Nanobody design against a Bacillota phage protein

Target sequence: MNFKNLVNEVKKQTSKDYEVCSDIINAYEKYCEEEIKRPFKEDIDTNMIDWISSSTNYDAQTVNVVLVSLVSIVREGLKNKIPFMK

Starting nanobody (VHH): QVQLQESGGGSVQAGGSLRLSCVASGSISGIINTDWYRQAPGKQRELVAGIARDGTISYGDFVKGRFTISRDNAKNTVYLQMDSLKPEDTAVYYCAALDIRRGFELEEYWGHGTQVTVSS

A model of the two together, with the target as the first chain:
Amino acid sequence: MNFKNLVNEVKKQTSKDYEVCSDIINAYEKYCEEEIKRPFKEDIDTNMIDWISSSTNYDAQTVNVVLVSLVSIVREGLKNKIPFMK
Amino acid sequence: QVQLQESGGGSVQAGGSLRLSCVASGSISGIINTDWYRQAPGKQRELVAGIARDGTISYGDFVKGRFTISRDNAKNTVYLQMDSLKPEDTAVYYCAALDIRRGFELEEYWGHGTQVTVSS
Repeated sequence: MNFKNLVNEVKKQTSKDYEVCSDIINAYEKYCEEEIKRPFKEDIDTNMIDWISSSTNYDAQTVNVVLVSLVSIVREGLKNKIPFMK
Repeated sequence: QVQLQESGGGSVQAGGSLRLSCVASGSISGIINTDWYRQAPGKQRELVAGIARDGTISYGDFVKGRFTISRDNAKNTVYLQMDSLKPEDTAVYYCAALDIRRGFELEEYWGHGTQVTVSS
């Protein structure tokens, strides 16, 4: 799944504007790479939400809604590739 | 960007043991899962064992406690300890890794395989 399709799917699930979804997804990727040194984190915690909210200037509720959708989509893709992951 | 190299295959009599190694090199920071698969001639490839980045382990049903997967992060190596080998375990064993790339794109990488032959 390419980035544009990922953002559009998150947009569909959250009803947030494309730019809002795109900005938060990019910030999530940066957070994972730079702050926790991991490619992906399933747990959406307050440290993550606060960091992304500060980085993007979107409110915590909007960040949370977008992140829940993002993690769900990535997790479903992983489940299809990792047979024992349920 | 990821290279996988299997080793440790060979010939052994039934009841014997082998330890397979899979060494990962290249851009490996995005690897989230490493699996062992096997394929005998004329048969479908089947999952033997897998180990996720978080340490979660799974085995194929046919393993029944005979094989153990483990990982040494310092050496970027995943092991498959195979005990109580049976002629039915004869196959080429493949290491496969799942890498999560930027933009959350998933990529699969495969080793070239190592032959395991179990004689009665």

The site combined helical target residues, including L6, I25, Y28, E29, E33, V74, L78 and K81, with loop stretches at K37 to F40 and I82 to M85. It offered hydrophobic side chains interspersed with charged ones. All structures and binding effects described here come from computational prediction, not from experiment.

Numbering is sequential along each chain, so it may differ from standard antibody schemes. Every edit was made to the binder, and each candidate was built from the current lead and compared with it. The first lead was the starting nanobody, which the model could not place reliably on the target.

1. D35L/G103V, in CDR1 and CDR3, was predicted to diminish binding. The pair replaced an acid and a flexible glycine with branched hydrophobic residues. Neither candidate nor lead had a trustworthy pose, so contacts could not explain the decline, and neither edit could be blamed alone.

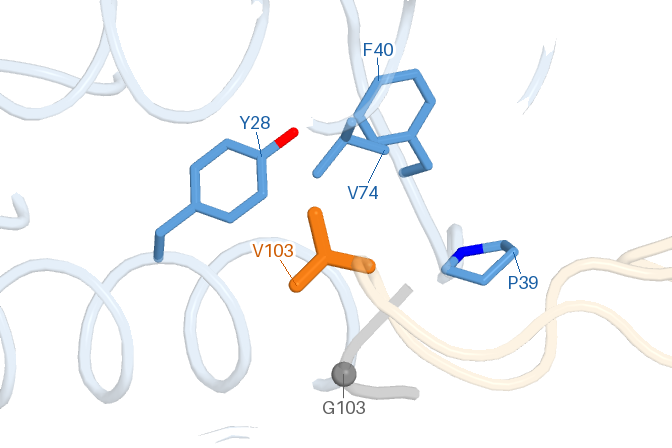
G103V near target Y28, P39, F40 and V74, with the old binder laid onto the new pose; in close-ups the old side chain is gray, the new one orange and target residues blue. Only one of the repeated predictions is pictured each time, with dashes for its possible hydrogen bonds; some don't hold up in repeat predictions, and the text doesn't count them.

2. E105T, in CDR3, was predicted to be deleterious. Threonine shortened the side chain and removed a negative charge. The binder's placement remained uncertain, leaving no structural explanation.

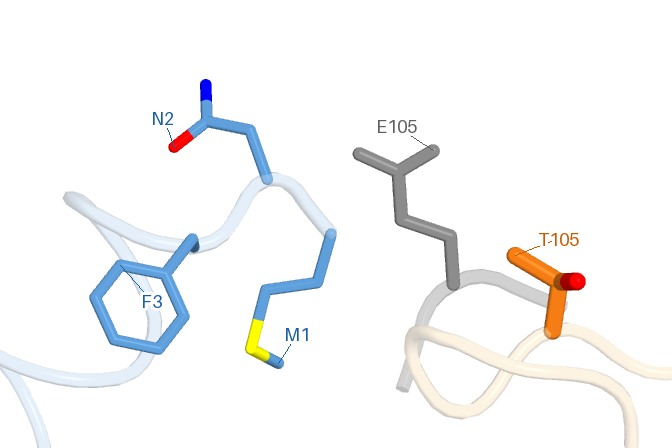
E105T with target M1, N2 and F3.

3. With L98Q, also in CDR3, predicted affinity fell. A polar amide replaced a hydrophobic side chain. Losing nonpolar surface may have mattered, but there was no dependable pose in which to check.

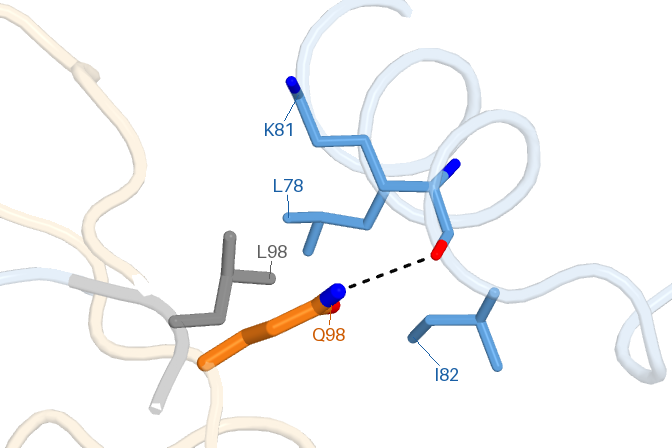
L98Q with target L78, K81 and I82.

4. R102N was predicted to diminish binding. It exchanged a long, positively charged CDR3 residue for a short, neutral one. The complex was still poorly defined, so the cause stayed open.

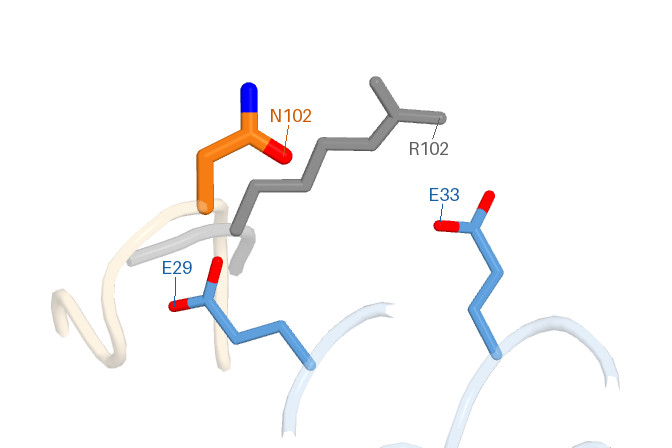
R102N with target E29 and E33.

5. S29M, in CDR1, was predicted to be roughly neutral. A flexible hydrophobic chain in place of the small serine did not settle the binder on the target, and the starting sequence remained the current lead.

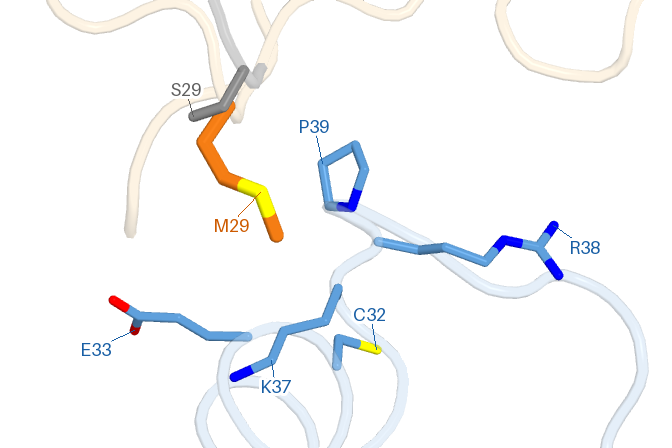
S29M with target C32, E33, K37, R38 and P39.

6. S29F was predicted to boost binding greatly and became the current lead. Where serine had no assignable contacts, binder F29 lay against target E33, K37, R38 and P39 in a well-defined complex. A flat ring can rest on proline and on the aliphatic stems of charged residues. Since methionine had made little difference, the ring's shape and rigidity probably mattered more than hydrophobicity alone.

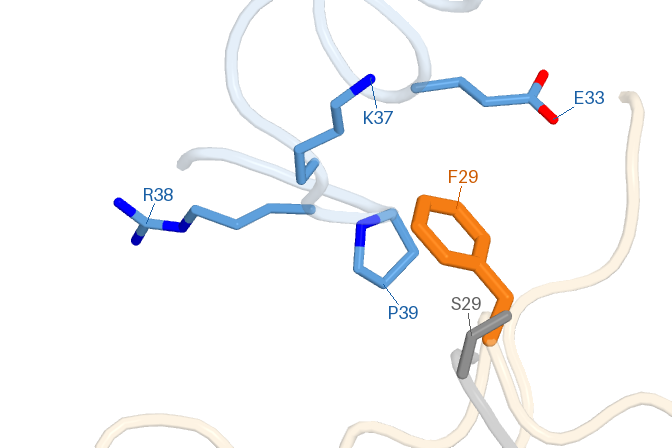
S29F with target E33, K37, R38 and P39.

7. R53F, in CDR2, lowered predicted affinity. Arginine had rested against target P39, whereas phenylalanine only grazed target F40. Binder F104 and E105 picked up contacts with target L70 and M1, respectively, without making up the difference. The flexible arginine may have fitted beside the proline better than a rigid ring could.

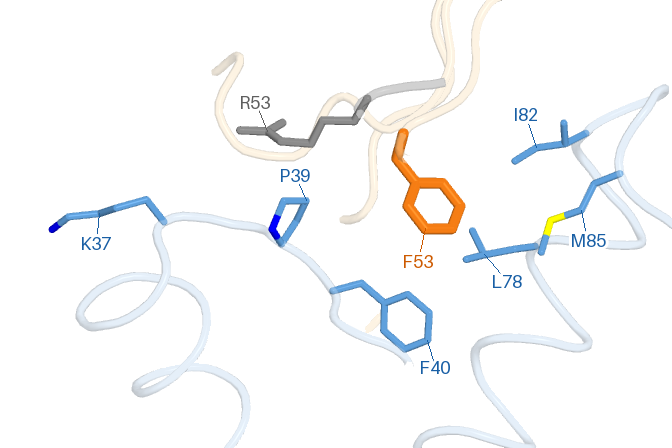
R53F with target K37, P39, F40, L78, I82 and M85.

8. G103A/L106D, both in CDR3, was predicted to be strongly deleterious. In the current lead, the G103 backbone hydrogen-bonded to target E29, and binder L106 sat against target G77, L78 and K81. The candidate could no longer be placed with confidence. Alanine may have disturbed the backbone geometry, or aspartate may have put a charge where nonpolar contact was needed; the two effects were not separated.

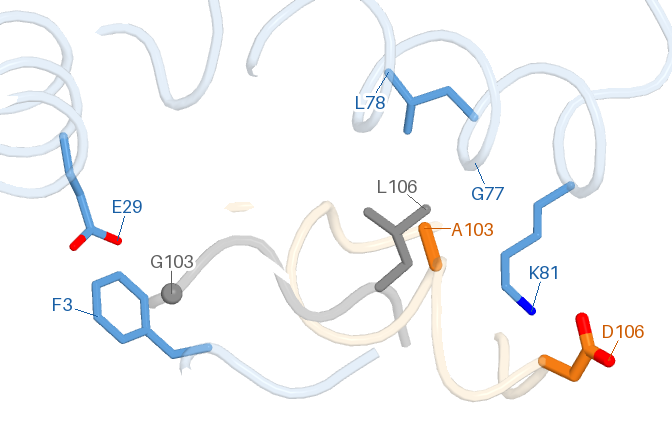
G103A/L106D near target F3, E29, G77, L78 and K81, with the variant laid onto the earlier design's pose.

9. Predicted affinity fell sharply with N33K, in CDR1. Asparagine had fitted against target I82, which lysine hardly reached. Binder framework residue L47 also lost its contact with target P83, although binder F104 gained one with target L70. A long, charged side chain seemed poorly suited to this hydrophobic loop.

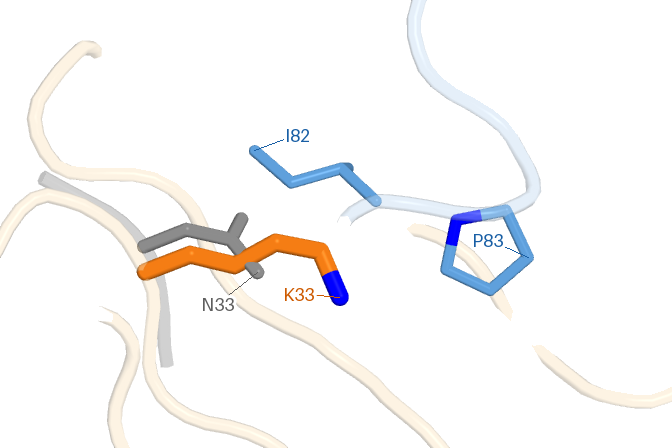
N33K with target I82 and P83.

10. Y59N/I100N was predicted to diminish binding severely. Y59, in CDR2, had only brushed target F84, while I100, in CDR3, had nestled against target F40 and L78. With both replaced by asparagine, the pose became unreliable. Loss of the isoleucine's hydrophobic contacts was a plausible cause, but neither edit was tried alone.

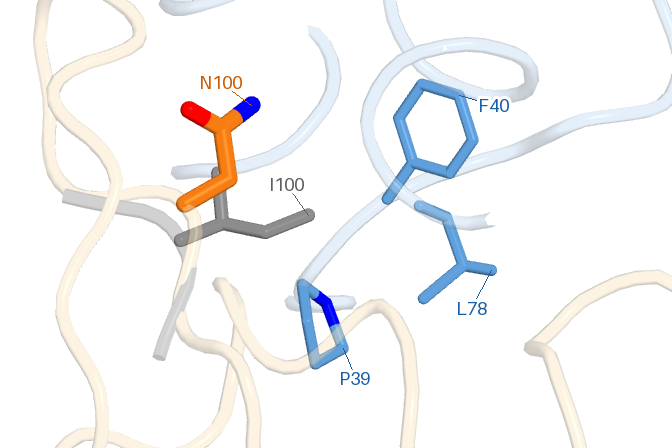
I100N with target P39, F40 and L78.

11. S58I, in CDR2, was predicted to be deleterious. Like serine, isoleucine contacted target F84. Binder A52 and T56 now met F84 too, and binder F104 reached target L70, but binder L47 lost its hold on F84. The added bulk may have shifted how that ring sat against the nanobody, and the new contacts brought no net benefit.

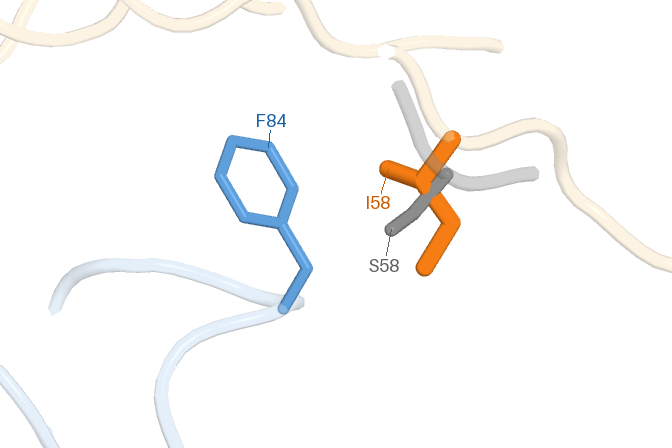
S58I with target F84.

12. F104V, in CDR3, caused a steep fall in predicted affinity. Phenylalanine had occupied a largely hydrophobic patch formed by target L6, I25, Y28, E29 and V74. With valine, the model found no convincing placement for the binder. Valine is also nonpolar but probably too short to span these helical residues, suggesting that the ring served as an anchor.

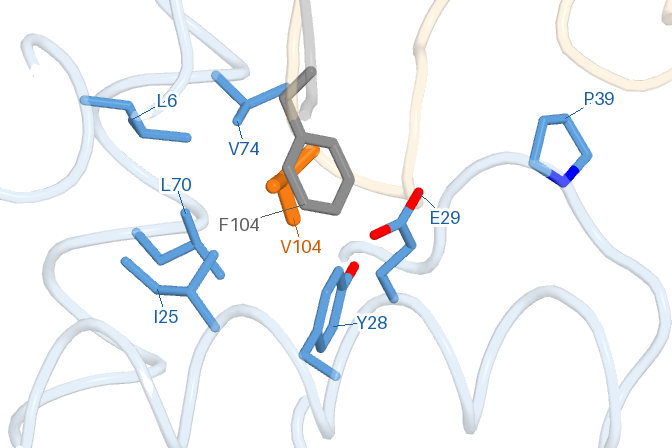
F104V with target L6, I25, Y28, E29, P39, L70 and V74.

13. L106W was predicted to diminish binding greatly. Tryptophan kept leucine's contacts with target G77, L78 and K81. Binder R102 gained a salt bridge to target E29 and binder F104 reached target L70, while binder L47 came away from target F84. These changes did not readily explain so large a loss, though the bulky indole may have pushed the binder into a poorer fit.

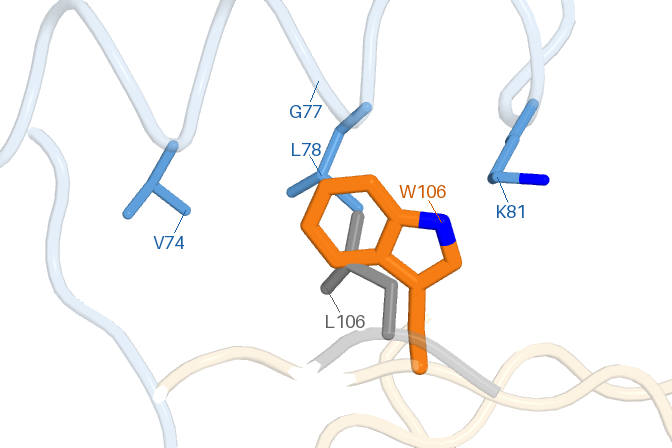
L106W with target V74, G77, L78 and K81.

14. D35M, in CDR1, was predicted to be highly deleterious. Aspartate had made only glancing contact with target P83 and F84, and methionine pressed more firmly on F84, so the contacts did not account for the outcome. The short acid may have helped to shape the binder itself. Its replacement by leucine in candidate 1 had also accompanied a decline, though alongside another edit.

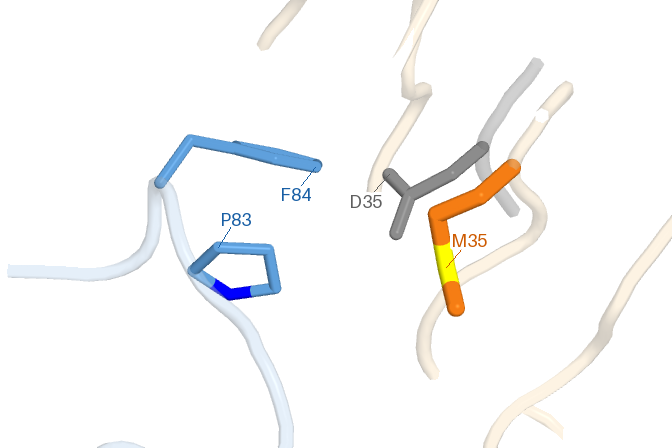
D35M with target P83 and F84.

15. With S58G, predicted affinity rose, and this candidate became the current lead, retaining F29. Serine had leaned on target F84, whereas glycine made only faint contact. Taken with the loss from isoleucine at the same position, this suggested that the target's ring needed room here, although extra backbone freedom could also have helped.

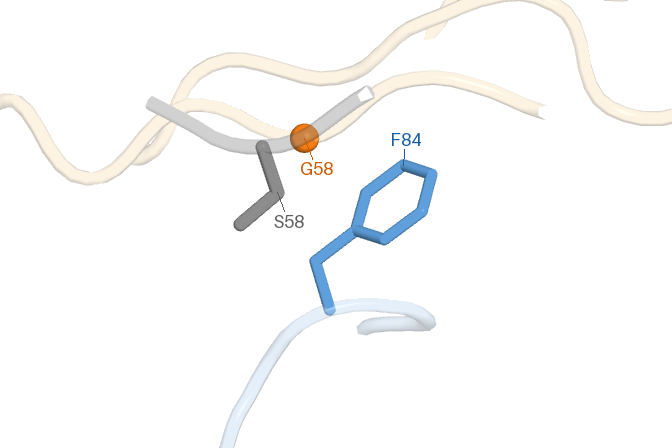
S58G with target F84.

16. I32V/A52L was predicted to be beneficial, and both edits joined F29 and G58 in the current lead. In CDR1, valine kept isoleucine's marginal contacts with target P39, L78 and I82. In CDR2, alanine had lacked any consistent contact, while leucine reached target I82, F84 and M85. Covering that hydrophobic loop was a plausible source of the gain, but the contribution of each edit was not isolated.

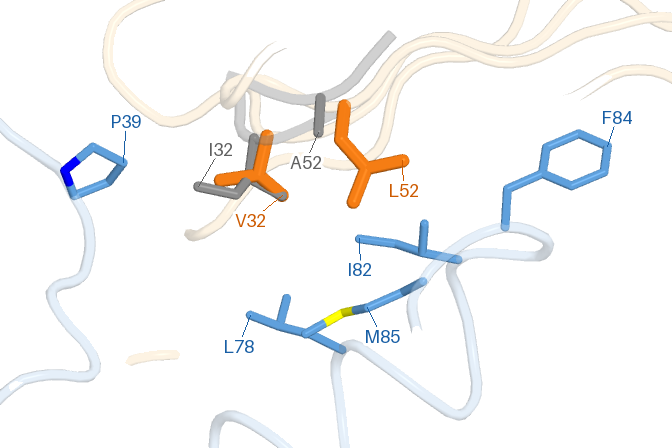
I32V/A52L with target P39, L78, I82, F84 and M85.

17. R53W was predicted to diminish binding. Tryptophan gave up arginine's contact with target P39 and lay against target L78 and M85 instead. Both aromatic replacements at this position had thus left the proline and fared worse, suggesting that arginine's reach or charge mattered more than added hydrophobic area. Arginine was kept.

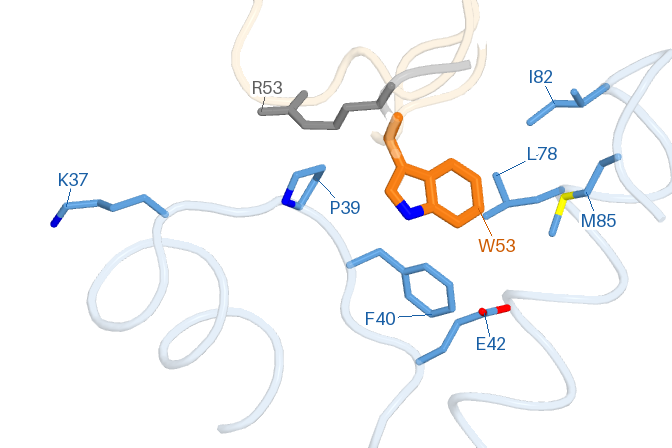
R53W with target K37, P39, F40, E42, L78, I82 and M85.

The best design overall was candidate 16, carrying S29F/I32V/A52L/S58G. Its modelled interface was well defined, and its predicted binding was far stronger than that of the starting nanobody.

Final sequence: QVQLQESGGGSVQAGGSLRLSCVASGSIFGIVNTDWYRQAPGKQRELVAGILRDGTIGYGDFVKGRFTISRDNAKNTVYLQMDSLKPEDTAVYYCAALDIRRGFELEEYWGHGTQVTVSS

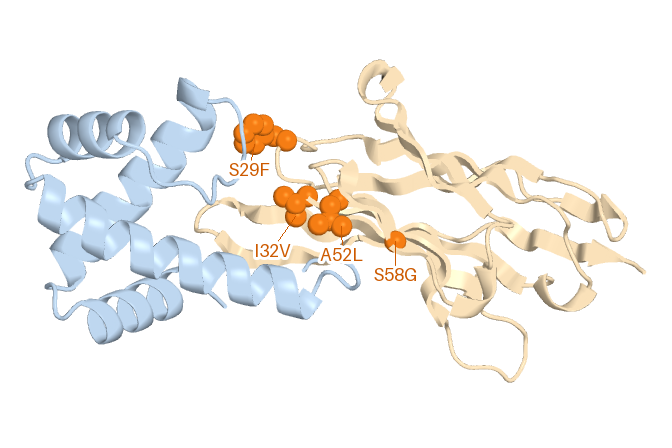
The whole final complex, with the target pale blue, the binder pale orange and side chains that differ from the start as orange spheres.

For this target, the predictions favored an aromatic ring at binder position 29, against target E33 and K37 to P39, and another at binder 104, in the helical patch around target L6, I25, Y28 and V74. Medium-sized aliphatic residues supplied much of the remaining interface: binder L98 on target K81 and I82, binder I100 on target P39, F40 and L78, and binder L106 on target G77, L78 and K81. Binder G103 contributed a backbone hydrogen bond to target E29. The evidence for I100 and G103 came from contacts and paired edits only.

Along the target loop from I82 to M85, the predictions favored leucines at binder 47 and 52, short polar residues at binder 33 and 35, and glycine at binder 58. L47 was never varied, and L52 was tried only together with V32. Arginine remained the preferred residue at binder 53, beside target P39.

The predictions argued against shrinking binder F104, enlarging binder L106 or position 58, placing lysine at 33 or methionine at 35, and putting aromatics at 53. Added hydrophobic bulk appeared useful only where it fitted, and several candidates that gained contacts still lost predicted affinity.